The site on this YbjN domain-containing protein from Corynebacterium poses a mixed chemical problem. Aromatic and other nonpolar side chains, spread over loops and strands, lie among polar groups. A binder has to cover the former while leaving the latter access to water or a hydrogen-bonding partner.

Target sequence: MQQLQPLSLDRLRKLFDKRGWEYREPTQYNSLITAFTGIGFEMKLVDSSLHFVSTVSVDDVDVSRFDEVLTWCEDYNNTHAFPSLVAMKDEKRNVSALGVAYVMPGFWKYSDQQFADHVSSAIHGITTSVRDFLSTFAPSALERLGTPPSEEK

Starting binder, a three-helix minibinder of 64 residues: MKRLKDMTLDEFFDLILEFKQSAYERGDKKMQRAVRELVQALDNGSSIDKVEELLEEAIEEAEQ

Predicted structure:
Amino acid sequence: MQQLQPLSLDRLRKLFDKRGWEYREPTQYNSLITAFTGIGFEMKLVDSSLHFVSTVSVDDVDVSRFDEVLTWCEDYNNTHAFPSLVAMKDEKRNVSALGVAYVMPGFWKYSDQQFADHVSSAIHGITTSVRDFLSTFAPSALERLGTPPSEEK
Amino acid sequence: MKRLKDMTLDEFFDLILEFKQSAYERGDKKMQRAVRELVQALDNGSSIDKVEELLEEAIEEAEQ
């Protein structure tokens, strides 16, 4: 019941199944893919640590704004324990992009309650940082969150 | 201070935030770098020994 166990993707699948959350399991990758409120997440086990990653690329944030995004990420990282933010260039679209990461370290073991709480924190923390980023740099894109992805293509 | 193995992730994040807030308020660039290296090690999935080493370095910077 309050037993501490190592991290695994199986624990993540069971939690998502219990919550009724949809996800995909790419056949070539040891990961789960999901989305919440239009924000995509990849969750992967890397060297016993569970990584939650999201990347945000929107046309509204031109590549010329990279230094602004970089400075914004640095300020965010200095004032928040998690997630970790990285300014990126999306060379295919010629835009400035945001990378967001939350890592549950694998050197600890977690109870089921701790695991569920940290998964929720990862999703919430990443969602909040992405929404804050879009509010700052691309408010029109923020308004489009929650729109079905097929309308954006 | 607790050994890293005896902390929870919540306690670790609380400590990280305290270090970040103190370093930011004081403009302490050495402390900011120490905390950044600690967080990068965590984000890279480093061993408990490496993360604890960097935590100890950040504590030493905070005490100066």
């Amino acid at each position: 019941m309050q037993q501490l166990q190592p991290l695994s993707l199986d624990r993540l699948r069971k939690l998502f199944d219990k919550r009724g959350w949809e996800y995909r399991e790419p056949t070539q990758y040891n990961s789960l893919i999901t989305a919440f409120t239009g924000i995509g997440f990849e969750m992967k086990l890397v060297d016993s640590s569970l990584h939650f990653v999201s990347t945000v690329s929107v046309d509204d944030v031109d590549v010329s704004r990279f230094d602004e995004v970089l400075t914004w990420c640095e300020d965010y990282n200095n004032t928040h324990a998690f997630p970790s933010l990285v300014a990126m260039k999306d060379e295919k679209r010629n835009v400035s992009a945001l990378g967001v990461a939350y890592v549950m370290p694998g050197f600890w073991k977690y109870s089921d309650q701790q695991f569920a709480d940290h998964v929720s924190s990862a999703i919430h923390g990443i969602t909040t940082s992405v929404r804050d980023f879009l509010s700052t740099f691309a408010p029109s894109a923020l308004e489009r969150l929650g729109t079905p992805p097929s309308e954006e293509k | 201070m607790k050994r890293l193995k005896d902390m929870t992730l919540d306690e670790f994040f609380d400590l990280i935030l305290e270090f970040k807030q103190s370093a930011y308020e004081r403009g302490d660039k050495k402390m900011q770098r120490a905390v950044r290296e600690l967080v990068q090690a965590l984000d890279n999935g480093s061993s408990i020994d490496k993360v604890e080493e960097l935590l100890e370095e950040a504590i030493e910077e905070a005490e100066q």

All complexes described here are models, and every outcome is computed from them rather than measured. Each mutant carries one swap in the binder and is compared with the template, the best design up to that point.

## Mutant 1: p.Leu9Phe

With p.Leu9Phe, predicted affinity falls sharply. Leu9, in the binder's first helix, nestles against target Met104, Pro105, Trp108 and His118. Phenylalanine is also hydrophobic, but the mutant cannot be placed reliably on the target. The rigid ring may be the wrong shape for this spot.

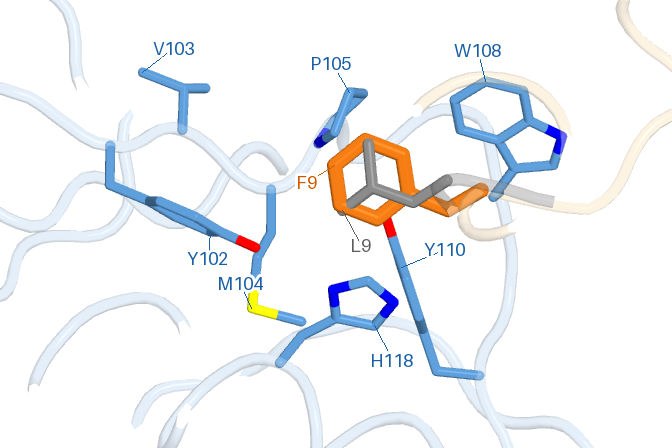
The p.Leu9Phe swap near target Met104, Pro105, Trp108 and His118, with the old side chain gray, the new one orange and target residues blue. Only one of the repeated predictions is pictured each time, with dashes for its possible hydrogen bonds; the text counts only contacts that most of the models share.

## Mutant 2: p.Phe13Lys

The p.Phe13Lys mutant is a poorer predicted binder. In helix 1, Phe13 lies against target Ala81, Phe82 and Tyr102. Lysine keeps the Phe82 contact and hydrogen-bonds to Tyr102, but loses Ala81. Binder Ile16 now meets Ala81, and binder Leu42 reaches target Phe107. These gains apparently cannot replace a ring among aromatic neighbors.

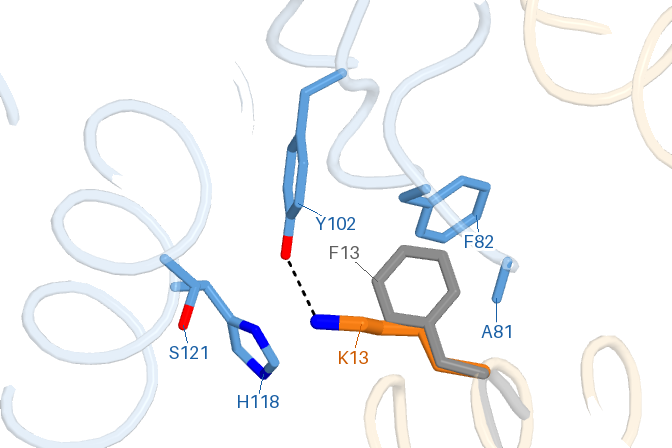
The p.Phe13Lys swap with target Ala81, Phe82 and Tyr102.

## Mutant 3: p.Ile16Glu

The calculation strongly disfavors p.Ile16Glu. Ile16, also in helix 1, only grazes target Ala81, yet glutamate leaves no dependable model of the complex. So light a contact explains little, though a charge could be costly here if it is shielded from water.

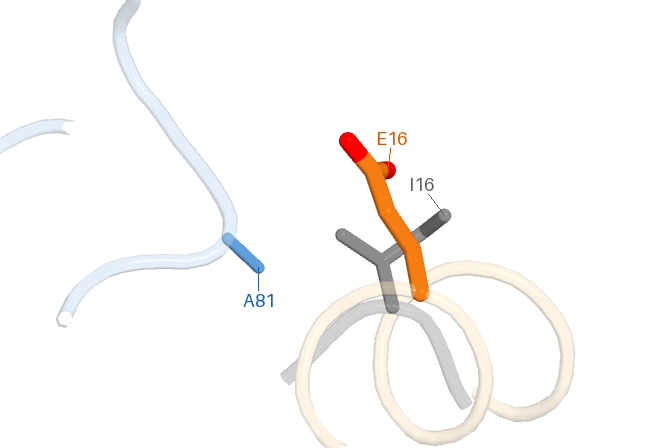
The p.Ile16Glu swap with target Ala81.

## Mutant 4: p.Leu17Met

Predicted affinity is essentially unchanged by p.Leu17Met. Leu17 in helix 1 rests on target His80, and the longer methionine also reaches Thr79 and Ala81. Binder Ile16 gains contact with Ala81, while binder Lys20 and Tyr24 lose their packing against target Asn77 and Asn78, respectively. Gains and losses seem to cancel, and the template keeps leucine.

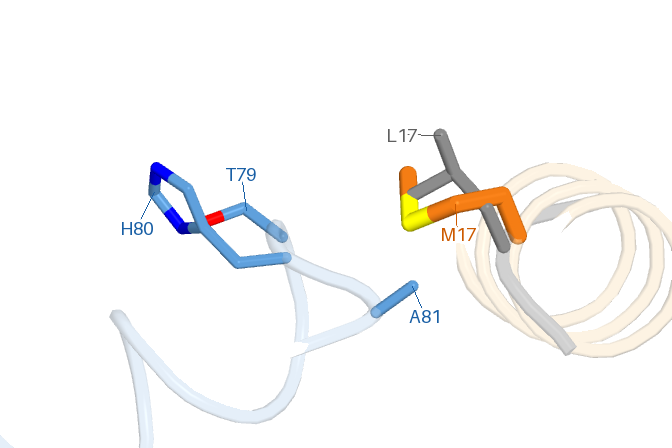
The p.Leu17Met swap with target Thr79, His80 and Ala81.

## Mutant 5: p.Val51Phe

The p.Val51Phe swap is expected to reduce affinity greatly. Val51 in helix 3 sits against target Phe107. A second ring might in principle stack there, but no credible bound arrangement emerges. The extra bulk may crowd Phe107 or the binder's own helices.

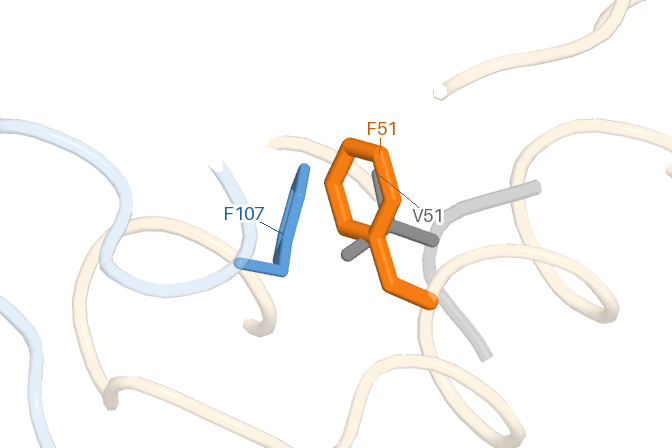
The p.Val51Phe swap with target Phe107.

## Mutant 6: p.Met7Val

With p.Met7Val, the modelled interaction gets much weaker. Met7, in the loop before helix 1, makes a backbone hydrogen bond to target Trp108. Valine has the same backbone groups, yet the mutant's placement becomes uncertain. Its shorter, branched side chain may alter how the loop is held.

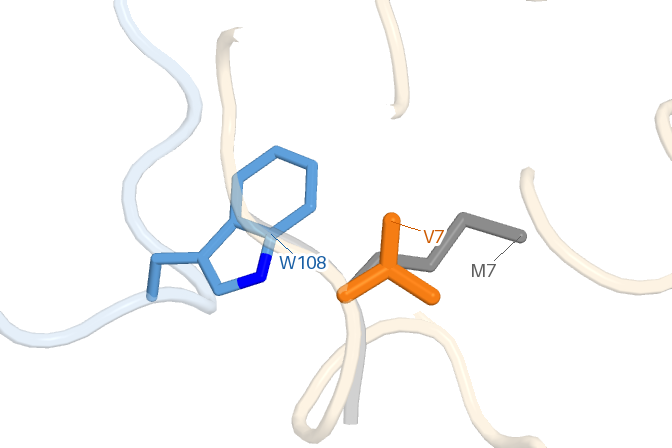
The p.Met7Val swap with target Trp108.

## Mutant 7: p.Leu9Met

Predicted affinity drops with p.Leu9Met. Methionine keeps leucine's target partners and adds Tyr102 and Tyr110. Binder Leu42 picks up target Phe107, while binder Phe13 loses target Ala81. Reaching more residues does not ensure a better fit, and leucine's compact shape probably suits this space better than a flexible chain.

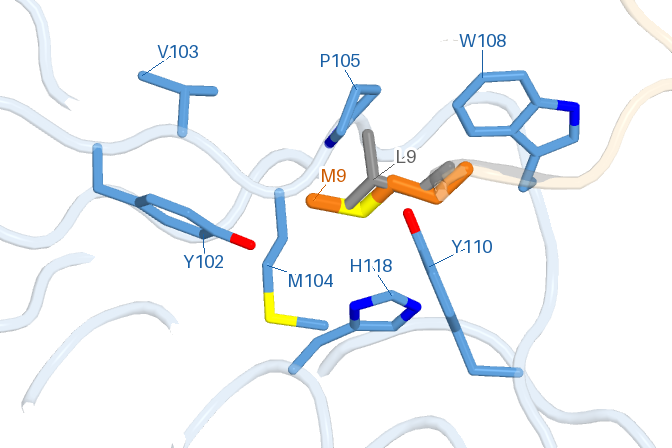
The p.Leu9Met swap with target Tyr102, Met104, Pro105, Trp108, Tyr110 and His118.

## Mutant 8: p.Leu9Lys

The p.Leu9Lys mutant is a far poorer predicted binder. Leucine's contacts with target Met104, Pro105, Trp108 and His118 give way to a complex too uncertain to interpret. Burying a positive charge in these largely nonpolar surroundings is a likely penalty.

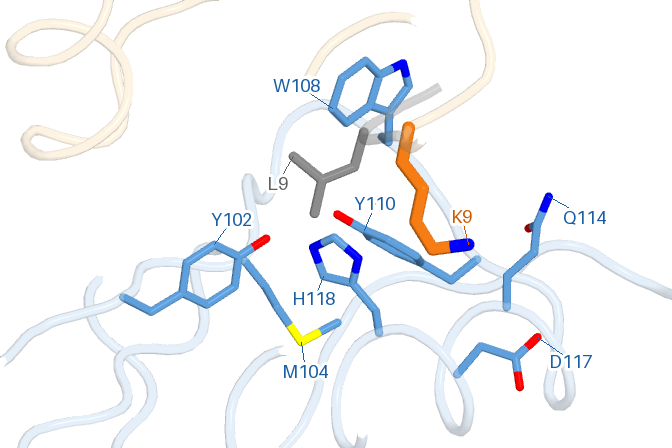
The p.Leu9Lys swap with target Met104, Trp108, Asp117 and His118.

## Mutant 9: p.Thr8Phe

For p.Thr8Phe, predicted affinity falls steeply. Thr8 only brushes target Trp108 and Gln114, and with phenylalanine the binder finds no trustworthy position. A threonine just before a helix often caps it through its hydroxyl, so the damage may lie within the binder.

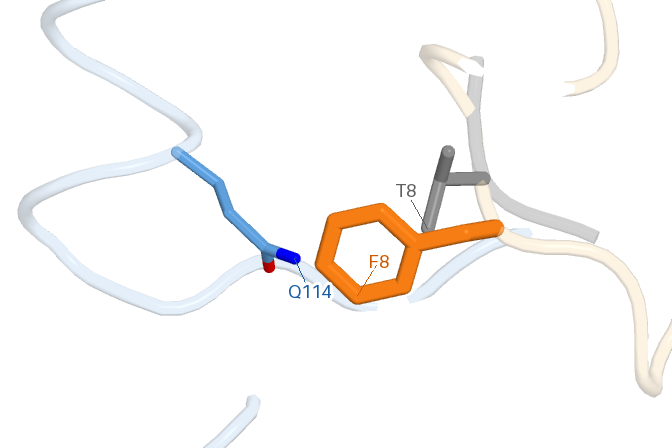
The p.Thr8Phe swap with target Gln114.

## Mutant 10: p.Ile48Pro

The p.Ile48Pro swap is heavily disfavored by the calculation. Ile48, near the start of helix 3, leans on target Phe107. With proline, the binding geometry is unresolved. Its ring restricts the backbone and offers little reach, either of which could upset this corner.

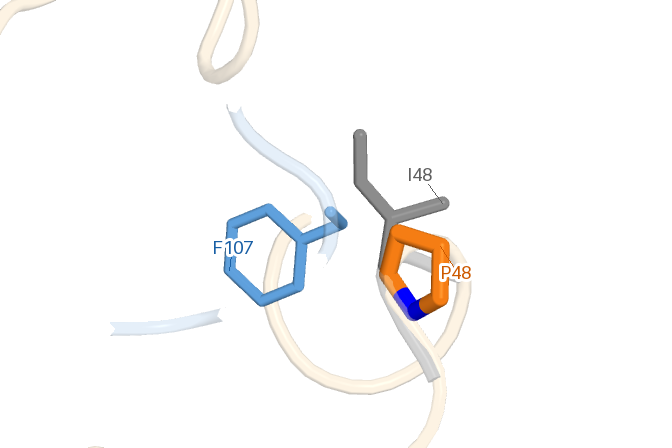
The p.Ile48Pro swap with target Phe107.

## Mutant 11: p.Ser47Trp

The modelled interaction weakens greatly with p.Ser47Trp. Ser47, in the loop leading into helix 3, has only marginal contact with target Phe107, and tryptophan yields no reliable complex. The contacts do not explain this, but a small polar residue may be needed to shape the turn.

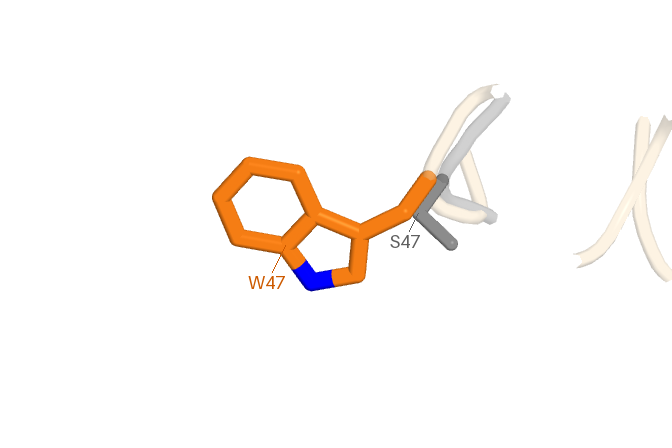
The p.Ser47Trp swap, with no target residue close enough to be drawn.

## Mutant 12: p.Ile48Glu

The p.Ile48Glu swap is expected to enhance affinity. Like isoleucine, glutamate lies against target Phe107, and the only change elsewhere is that binder Tyr24 loses target Asn78. No new contact accounts for the gain. Glutamate may lay its methylene groups on the ring while its charge stays in water and stabilizes the start of the helix, which proline cannot offer. This mutant becomes the template.

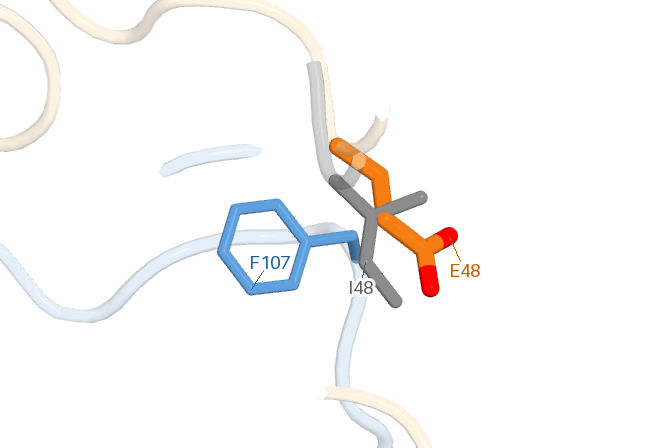
The p.Ile48Glu swap with target Phe107.

## Mutant 13: p.Leu9Phe

On the Glu48 template, p.Leu9Phe lowers predicted affinity by a wide margin. The ring touches the same target residues as leucine, which here include Tyr110, and binder Asp10 gains a hydrogen bond to target His118. However, binder Leu4 loses its backbone hydrogen bond to target Trp108, and binder Leu17 leaves target His80. The ring may be nudging the binder out of position.

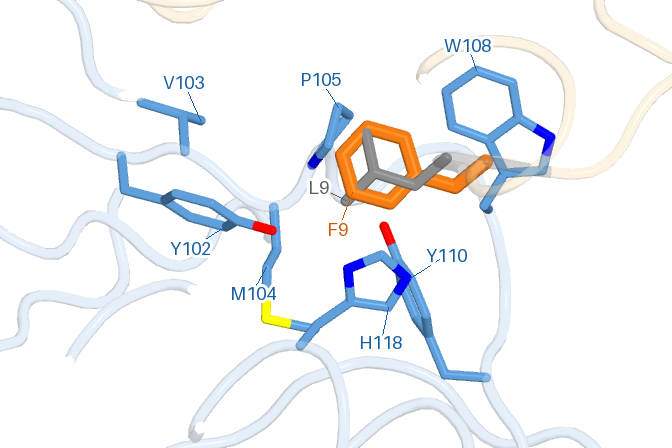
The p.Leu9Phe swap with target Met104, Pro105, Trp108, Tyr110 and His118.

## Mutant 14: p.Asp43Val

A much poorer predicted binder results from p.Asp43Val. Asp43 in helix 2 hydrogen-bonds to Ser84 on a target strand. Valine has no polar side-chain group and merely skims target His51, Phe82, Ser84 and Val103. Binder Ile16 gains target Ala81, which seemingly cannot make up for the lost bond.

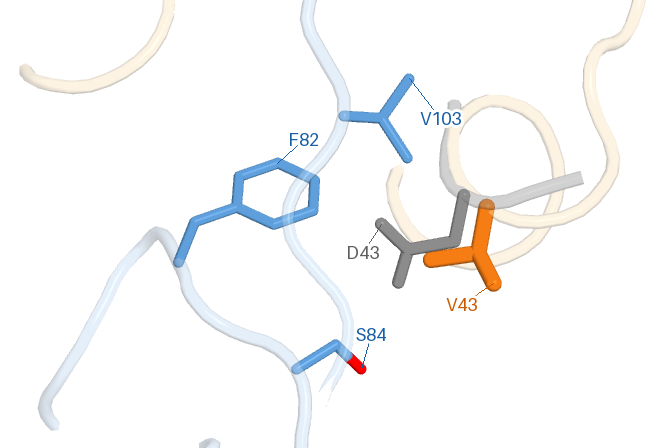
The p.Asp43Val swap with target Phe82, Ser84 and Val103.

## Mutant 15: p.Leu42Val

With p.Leu42Val, the modelled interaction gets stronger. Leu42 in helix 2 presses against target Pro105, whereas the shorter valine makes only glancing contact with Val103 and Pro105. Reduced contact is no explanation in itself, though a smaller side chain may let its neighbors settle more comfortably. The swap joins Glu48 in the template.

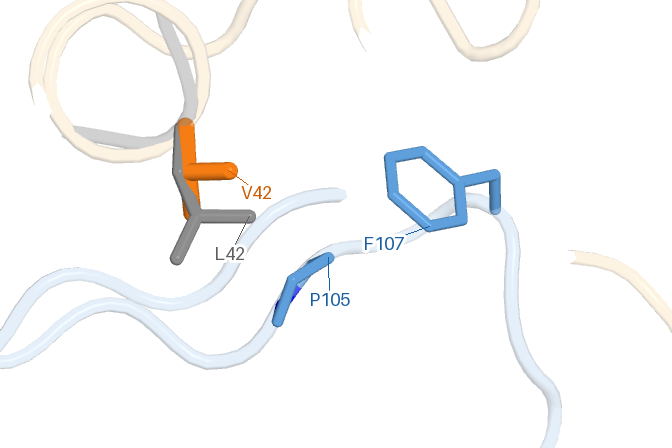
The p.Leu42Val swap with target Pro105 and Phe107.

## Mutant 16: p.Leu9Phe

With Val42 and Glu48 in place, the calculation strongly disfavors p.Leu9Phe. The ring again keeps all of leucine's partners, and binder Asp10 again bonds to target His118. This time no contact is lost elsewhere, so the losses in mutant 13 cannot be the whole explanation. A poor fit of the ring itself is the more consistent inference.

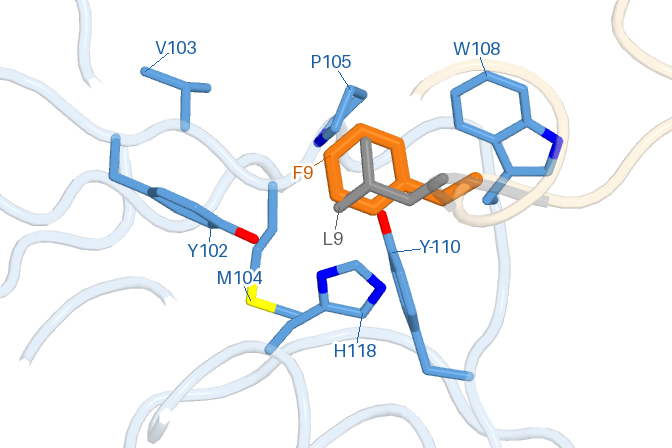
The p.Leu9Phe swap with target Met104, Pro105, Trp108, Tyr110 and His118.

## Mutant 17: p.Asp43Val

On the same template, p.Asp43Val is expected to reduce affinity sharply. The hydrogen bond to target Ser84 gives way to faint contacts with His51, Ser84, Ala101 and Val103. Binder Ile16 gains target Ala81, and binder Lys20 stops packing against target Asn77. The missing Ser84 bond, common to both Val43 mutants, is the likeliest cause.

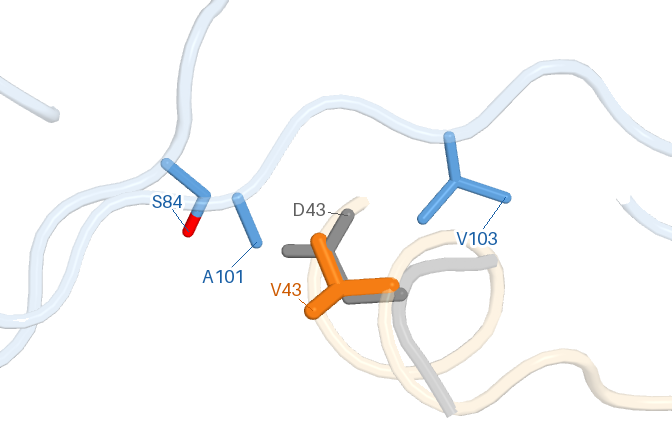
The p.Asp43Val swap with target Ser84, Ala101 and Val103.

## What this target wants

The best design combines p.Leu42Val and p.Ile48Glu. It is a far better predicted binder than the starting design, and its interface is modelled with confidence.

Final binder: MKRLKDMTLDEFFDLILEFKQSAYERGDKKMQRAVRELVQAVDNGSSEDKVEELLEEAIEEAEQ

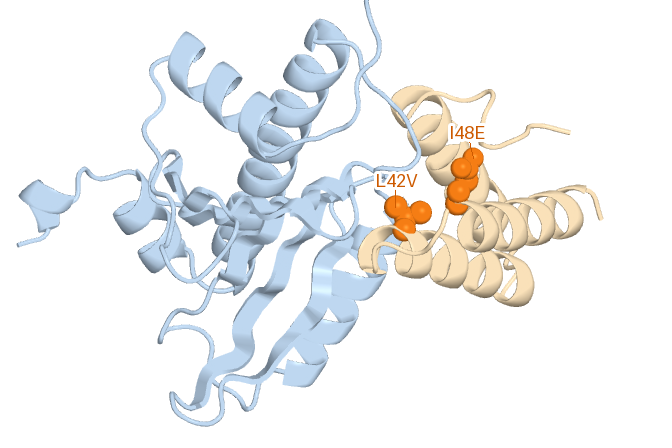
The whole final complex, with the target pale blue, the binder pale orange and the changed side chains, Val42 and Glu48, as orange spheres.

The predictions favor a closely fitted nonpolar center. Binder position 9 does best with leucine against target Met104, Pro105, Trp108, Tyr110 and His118, and position 13 with phenylalanine against target Ala81, Phe82 and Tyr102. Binder Leu4 and Phe12, neither of them varied, also cover target Trp108, which takes backbone hydrogen bonds from binder Leu4 and Met7.

Around that center, the models favor aspartate at binder position 43 to bond with target Ser84, and accept leucine or methionine at 17 beside target His80. Binder Lys20, also untested, bonds to the backbone of target Asn77 and His80. Compact valines are preferred at binder positions 42 and 51, and glutamate at 48, which flanks target Phe107 together with Val51.

The calculations argue against large rings at binder positions 8, 9, 47 and 51, lysine at 9 or 13, glutamate at 16, proline at 48, and valine at 7 or 43. Extra contacts are a poor guide here, since neither swap that raises predicted affinity adds a firm one.